Biochemist: What is the target, and which design do we start from?

Structural biologist: The target is a DinB-like domain-containing protein from Myroides, and the design is a 63-residue minibinder. All structures and outcomes here come from computation, not from experiment.

Biochemist: Here is the target sequence: MSHLNYIKKAEGYKVEDALLNRIPVIVETLEEITKQNKWNFAYAEGKWTLKEVVQHLIDCERIFSYRALHIARQDTSILSGFDENIYVDNAKREDKGVSELVEEYVCLMKSIYFEFKGFTKDALALSNQVANYVVTVEEIGKIMYGHSLHHLDVIKERYLD

And here is the starting binder: LSKDQIDLLIKLTIQKIEAFAMMLEHFAENIGDDGVKQKMIDTVQSIKESMQQLADLVKERLS

Folding the sequences together gives this model.
Amino acid sequence: MSHLNYIKKAEGYKVEDALLNRIPVIVETLEEITKQNKWNFAYAEGKWTLKEVVQHLIDCERIFSYRALHIARQDTSILSGFDENIYVDNAKREDKGVSELVEEYVCLMKSIYFEFKGFTKDALALSNQVANYVVTVEEIGKIMYGHSLHHLDVIKERYLD
Amino acid sequence: LSKDQIDLLIKLTIQKIEAFAMMLEHFAENIGDDGVKQKMIDTVQSIKESMQQLADLVKERLS
């Protein structure tokens, strides 16, 4: 899925509204994972468990939040890409329970809402190169929204009954 | 449902209610009647305080 498709999912929304309003929708999916007892489930060999999918979401939120802050603060240093598979593989070595993981994710989403609510209109319009594309601060927030909702669709379609 | 599933579902429900309270407060800023706006904001703050008390009880149960 391209970053442009993620931005399109937030079309018509003020970015901080999208980042706030997604939270209960995401929590509802986490409730369904819990009800079905599927936190350690992967739909095929070599695929992430749902715990790993949520860890991936958390890692992406931190990186995207940092990129948004970096550009908003007019830091001119280079923003590199990252390898999501390396991140998930190394996160598997951590002994983090699902309850802690869920709490971390919700706290992070609340923090990101306040981050974007705090940016001025001028800061939201700033752009820079991120990996292989140019984006504004506002567009990074819309990518967070679209990326998280994309993964909710994957969870519902491939993991949940 | 196992005990662990029930405990996690309670925690998730509390977090969902807190998120809705944040949404209500956020949109209350758009209310034109300052009296109604302030009453709504005050009521939401009371809900948040009650949710914190509930979150504290859940931590005691889990400890």
């Amino acid at each position: 899925m391209s970053h442009l498709n993620y931005i399109k999912k937030a079309e018509g929304y003020k970015v901080e509204d999208a980042l706030l309003n997604r939270i209960p929708v995401i929590v509802e999916t986490l409730e369904e994972i819990t009800k079905q007892n599927k936190w350690n489930f992967a739909y095929a060999e070599g695929k992430w468990t749902l715990k790993e999918v949520v860890q991936h979401l958390i890692d992406c939120e931190r990186i995207f939040s940092y990129r948004a802050l970096h550009i908003a603060r007019q830091d001119t240093s280079i923003l590199s890409g990252f390898d999501e598979n390396i991140y998930v593989d190394n996160a598997k070595r951590e002994d983090k329970g699902v309850s802690e993981l869920v709490e971390e994710y919700v706290c992070l989403m609340k923090s990101i809402y306040f981050e974007f609510k705090g940016f001025t209109k001028d800061a939201l319009a700033l752009s820079n190169q991120v990996a292989n594309y140019v984006v504004t601060v506002e567009e990074i927030g819309k990518i967070m929204y679209g990326h998280s909702l994309h993964h909710l669709d994957v969870i519902k379609e491939r993991y949940l009954d | 449902l196992s005990k662990d599933q029930i405990d996690l579902l309670i925690k998730l429900t509390i977090q969902k209610i807190e998120a809705f309270a944040m949404m209500l407060e956020h949109f209350a800023e758009n209310i034109g009647d300052d009296g109604v706006k302030q009453k709504m904001i005050d009521t939401v703050q009371s809900i948040k305080e009650s949710m914190q008390q509930l979150a504290d009880l859940v931590k005691e149960r889990l400890s």

How does it sit?

Structural biologist: Its first helix lies along a largely helical face of the target. Binder L8, L9 and L12 meet the region around target V27, L30, E31, T34 and V102, while M22, M23 and H26 gather around target L20. Binder K11, K16, E18 and E29 form salt bridges with target E103, E31, K110 and K117, respectively.

Biochemist: With that as the baseline, what does L9→R/K11→V do in the first helix?

Structural biologist: It is predicted to impair binding. L9 lies against target E31, T34 and K35, whereas arginine keeps only T34. Valine cannot reproduce K11's hydrogen bond to target S99 or its salt bridge to E103. Either loss could be responsible.

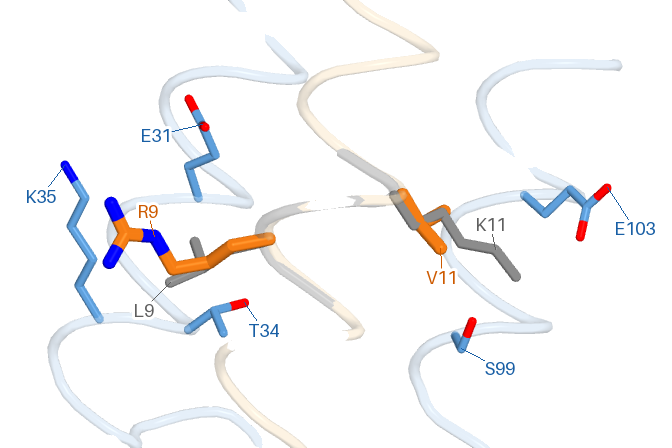
L9→R/K11→V near target E31, T34, K35, S99 and E103, with old side chains gray, new ones orange and target residues blue. Here and below, any dashes link polar atoms that lie close in one sampled model; the text goes by what most predictions agree on, which may be fewer bonds.

Biochemist: What about E18→Q, midway along that helix?

Structural biologist: Predicted binding is about the same. The neutral amide gives up the salt bridge to target K110 and only grazes it, so that charge pair seems dispensable. The baseline keeps E18.

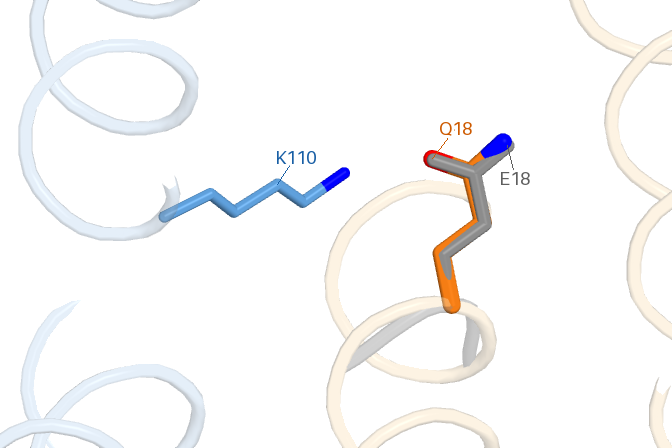
E18→Q beside target K110.

Biochemist: And L9→E/E29→D?

Structural biologist: That design is a poorer predicted binder. D29 still pairs with target K117, but E9, like arginine, retains only T34, and binder K11 loses its salt bridge. Leucine may suit the nonpolar stretches of target E31 and K35 better than either charge, though neither substitution is tested alone.

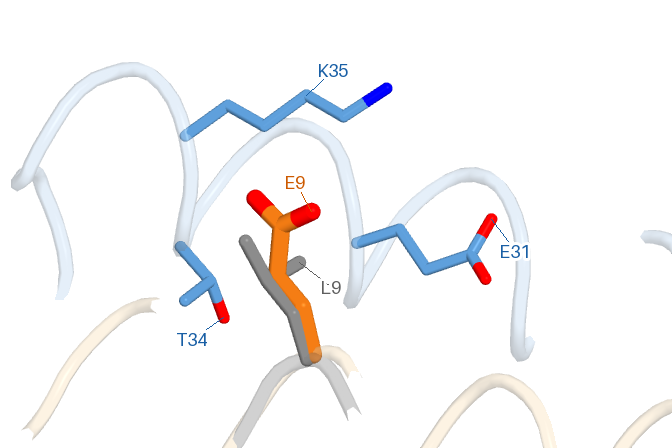
L9→E with target E31, T34 and K35.

Biochemist: How does Q15→L fare?

Structural biologist: It is predicted to improve binding and becomes the baseline. Both side chains rest on target V106, but leucine offers that valine a wholly nonpolar partner, which probably explains the gain. Binder A19 also picks up target P24.

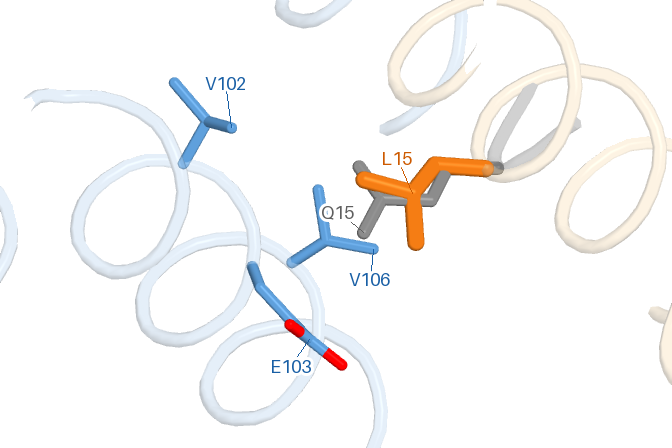
Q15→L with target V102, E103 and V106.

Biochemist: One turn along, what happens with A19→G?

Structural biologist: The glycine variant is a poorer predicted binder. Alanine's methyl group fits against target I23 and P24, while glycine hardly reaches P24. Removing the methyl probably leaves a gap, and glycine also tends to destabilize helices.

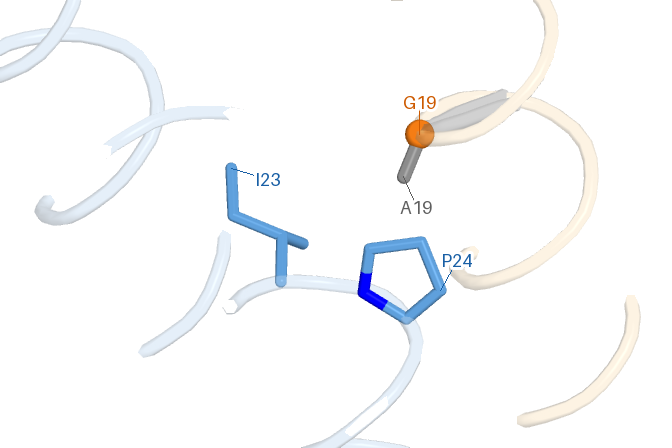
A19→G opposite target I23 and P24.

Biochemist: What comes of F27→Y/M51→A?

Structural biologist: This pair gives a better predicted binder, and both changes carry forward. F27, in the first helix, only brushes target N21, whereas tyrosine's hydroxyl allows a hydrogen bond to it. Position 51, in the second helix, has no persistent target contact either way. The new bond is a plausible cause, but the step cannot separate the changes.

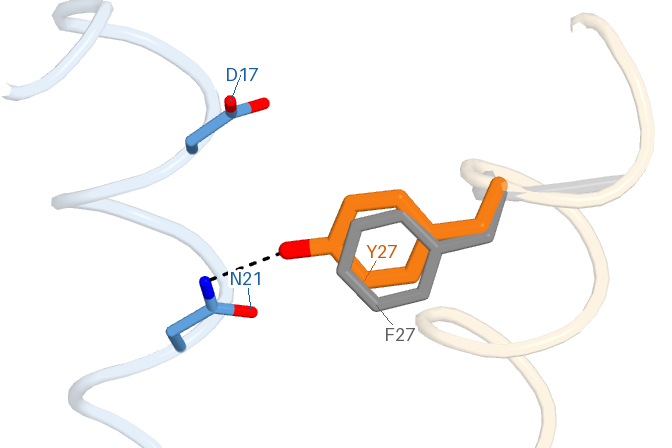
F27→Y near target D17 and N21.

Biochemist: How about L12→I?

Structural biologist: It is predicted to impair binding severely. Leucine nestles among target V27, L30, E31 and V102, and isoleucine retains only E31. Binder L8 also loses its contact with target W39. The two isomers are similarly hydrophobic, so shape is the likely issue: isoleucine branches next to the backbone and apparently cannot fill the same space.

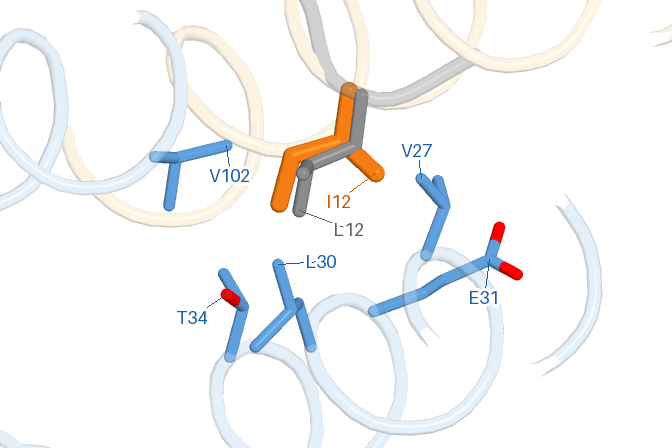
L12→I among target V27, L30, E31, T34 and V102.

Biochemist: What does K16→W/F20→Y do?

Structural biologist: It yields a poorer predicted binder. Tryptophan keeps lysine's packing against target P24 and V27 and adds a hydrogen bond to E28, but it forfeits the salt bridge to E31. Y20 makes only glancing contact with P24, which F20 rests on.

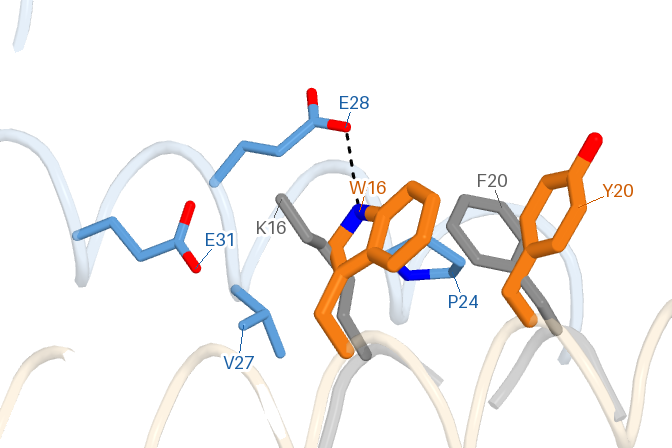
K16→W/F20→Y with target P24, V27, E28 and E31.

Biochemist: And F20→Y alone?

Structural biologist: Predicted binding is essentially unchanged, and F20 stays. Here either ring sits against target P24. That points to K16→W, alone or in combination, as the trouble in the previous step, perhaps through the lost charge.

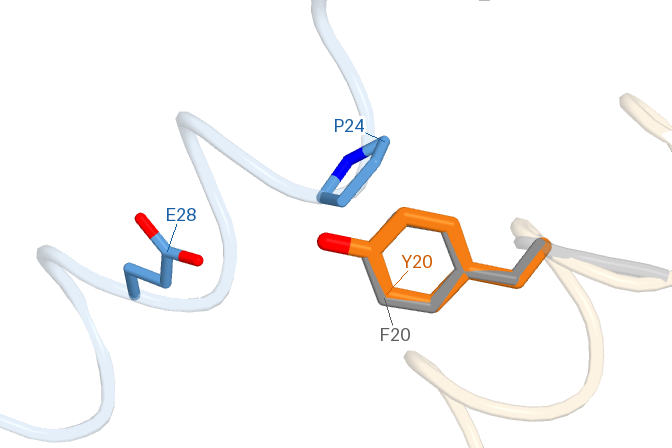
F20→Y near target P24 and E28.

Biochemist: What about T13→V/A21→F, both in the first helix?

Structural biologist: That is a much better predicted binder, and it becomes the baseline. Their own contacts do not explain why: position 13 just skims target E31 before and after, and position 21 has no lasting target contact. Elsewhere, binder K11, L15 and K16 gain packing against target S99, E103 and E28, respectively. The helix may settle differently, but neither change can be credited individually.

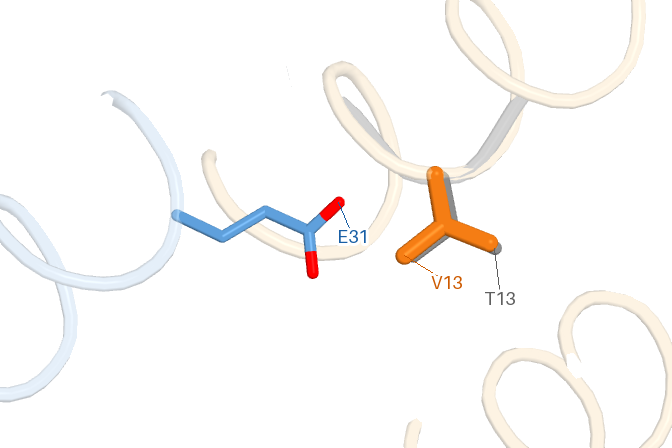
T13→V beside target E31.

Biochemist: How does K11→I/L12→M compare?

Structural biologist: Predicted binding is strongly impaired. Methionine reaches the same target residues as L12. Isoleucine touches target E103 but loses lysine's salt bridge to it and the hydrogen bond to S99, while binder K16 loses packing against P24 and E28. The missing polar bonds are a likely cost, although methionine could also fit less well.

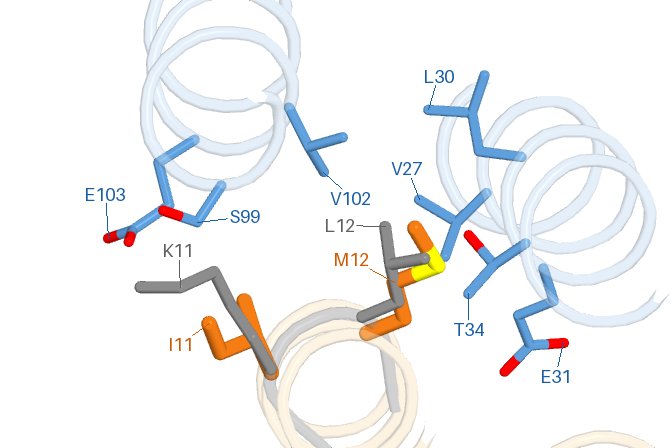
K11→I/L12→M with target V27, L30, E31, T34, S99, V102 and E103.

Biochemist: And L15→Y/K16→I?

Structural biologist: The result is a far poorer predicted binder. Tyrosine keeps leucine's contacts with target V102, E103 and V106 and extends to V27. Isoleucine loses P24 and the salt bridges that K16 now makes with E28 and E31, and binder Q53, in the second helix, loses its hydrogen bond to E31. The lost charge, the larger ring or both could be to blame.

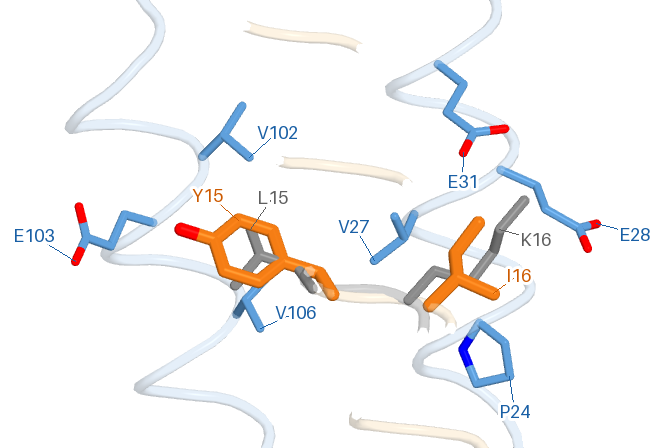
L15→Y/K16→I with target P24, V27, E28, E31, V102, E103 and V106.

Biochemist: Further along the first helix, what does M23→Q do?

Structural biologist: It makes little difference to predicted binding, so M23 remains. Methionine lies against target L20, N21 and P24. Glutamine keeps L20, drops P24 and hydrogen-bonds to N21, so the polar bond may offset the lost packing.

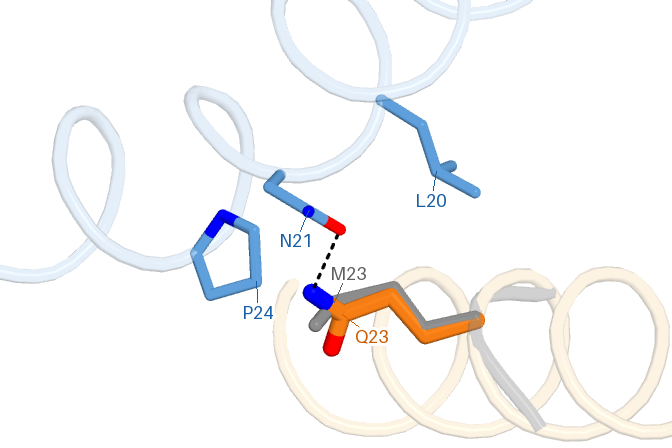
M23→Q with target L20, N21 and P24.

Biochemist: What happens with L15→A/Y27→K?

Structural biologist: This is predicted to impair binding greatly. The short alanine retains target V106 but no longer reaches V102 or E103. Lysine loses Y27's hydrogen bond to target N21 and finds no stable partner. Both losses probably count, in unknown proportions.

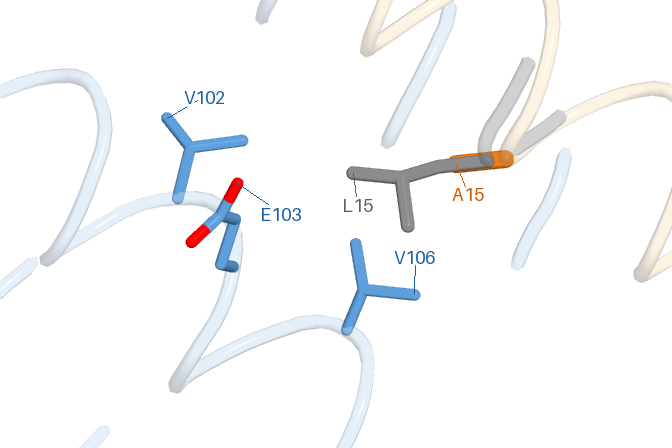
L15→A opposite target V102, E103 and V106.

Biochemist: And K16→F/Y27→N?

Structural biologist: That variant is a much poorer predicted binder. Phenylalanine covers target P24, V27 and E28 as lysine does, but cannot form its salt bridges. Asparagine, much shorter than tyrosine, makes no lasting contact with target N21. The effects are mixed together, though every replacement of K16 so far is consistent with its charge mattering.

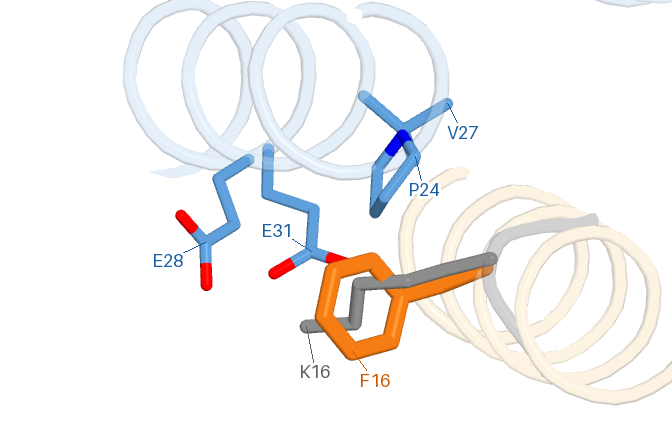
K16→F with target P24, V27, E28 and E31.

Biochemist: Near the start of the first helix, how does L8→S fare?

Structural biologist: It is predicted to impair binding sharply. Leucine sits against target T34, W39 and V98, whereas serine only grazes T34, V98 and S99. A small polar side chain presumably leaves this largely nonpolar patch uncovered.

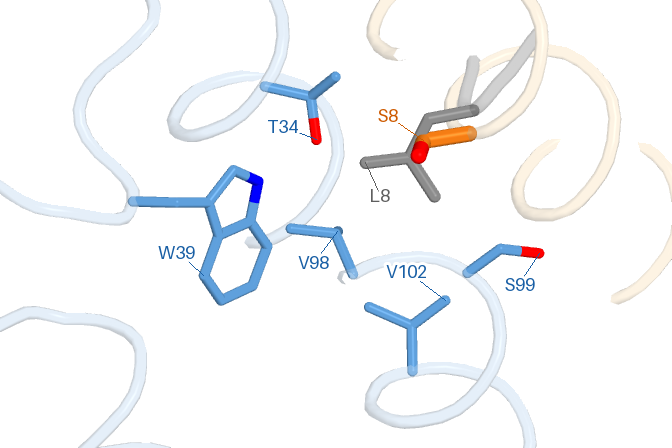
L8→S among target T34, W39, V98, S99 and V102.

Biochemist: Which design comes out best overall?

Structural biologist: The one carrying T13→V/Q15→L/A21→F/F27→Y/M51→A. It is a far better predicted binder than the start, and its interface is modelled with confidence.

Its sequence is: LSKDQIDLLIKLVILKIEAFFMMLEHYAENIGDDGVKQKMIDTVQSIKESAQQLADLVKERLS

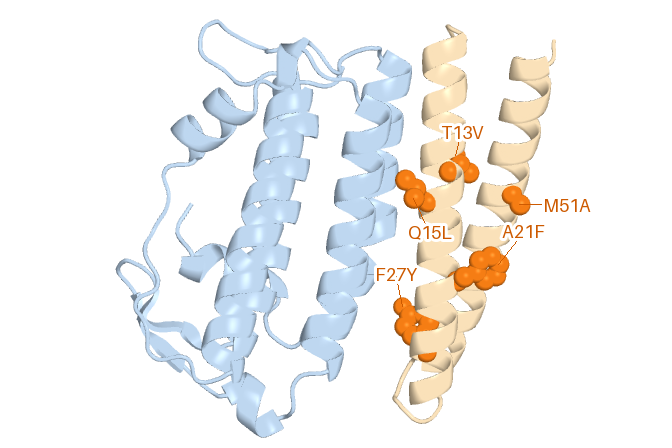
The final complex, with the target pale blue, the binder pale orange and the side chains that differ from the start as orange spheres.

Biochemist: So what does this target want from a binder?

Structural biologist: The predictions favor a helix with a well-fitted nonpolar face. The clearest evidence, from single changes, supports binder L8 against target T34, W39 and V98, L12 against V27, L30 and V102, L15 against V106, and A19 against I23 and P24.

Paired changes suggest keeping binder L9 over target E31, T34 and K35, K11 beside S99 and E103, K16 beside E28 and E31, and Y27 within reach of N21. V13 and F21 are favored together, for reasons that remain unclear. Binder M22 and H26 contact target L20 and Y113 but are never varied. There is some latitude at binder positions 18 and 23, which accept glutamine, and at 20, which accepts tyrosine.

The predictions argue against serine at 8, isoleucine at 12, glycine at 19 and, less directly, charged side chains at 9 or hydrophobic replacements for the lysines at 11 and 16.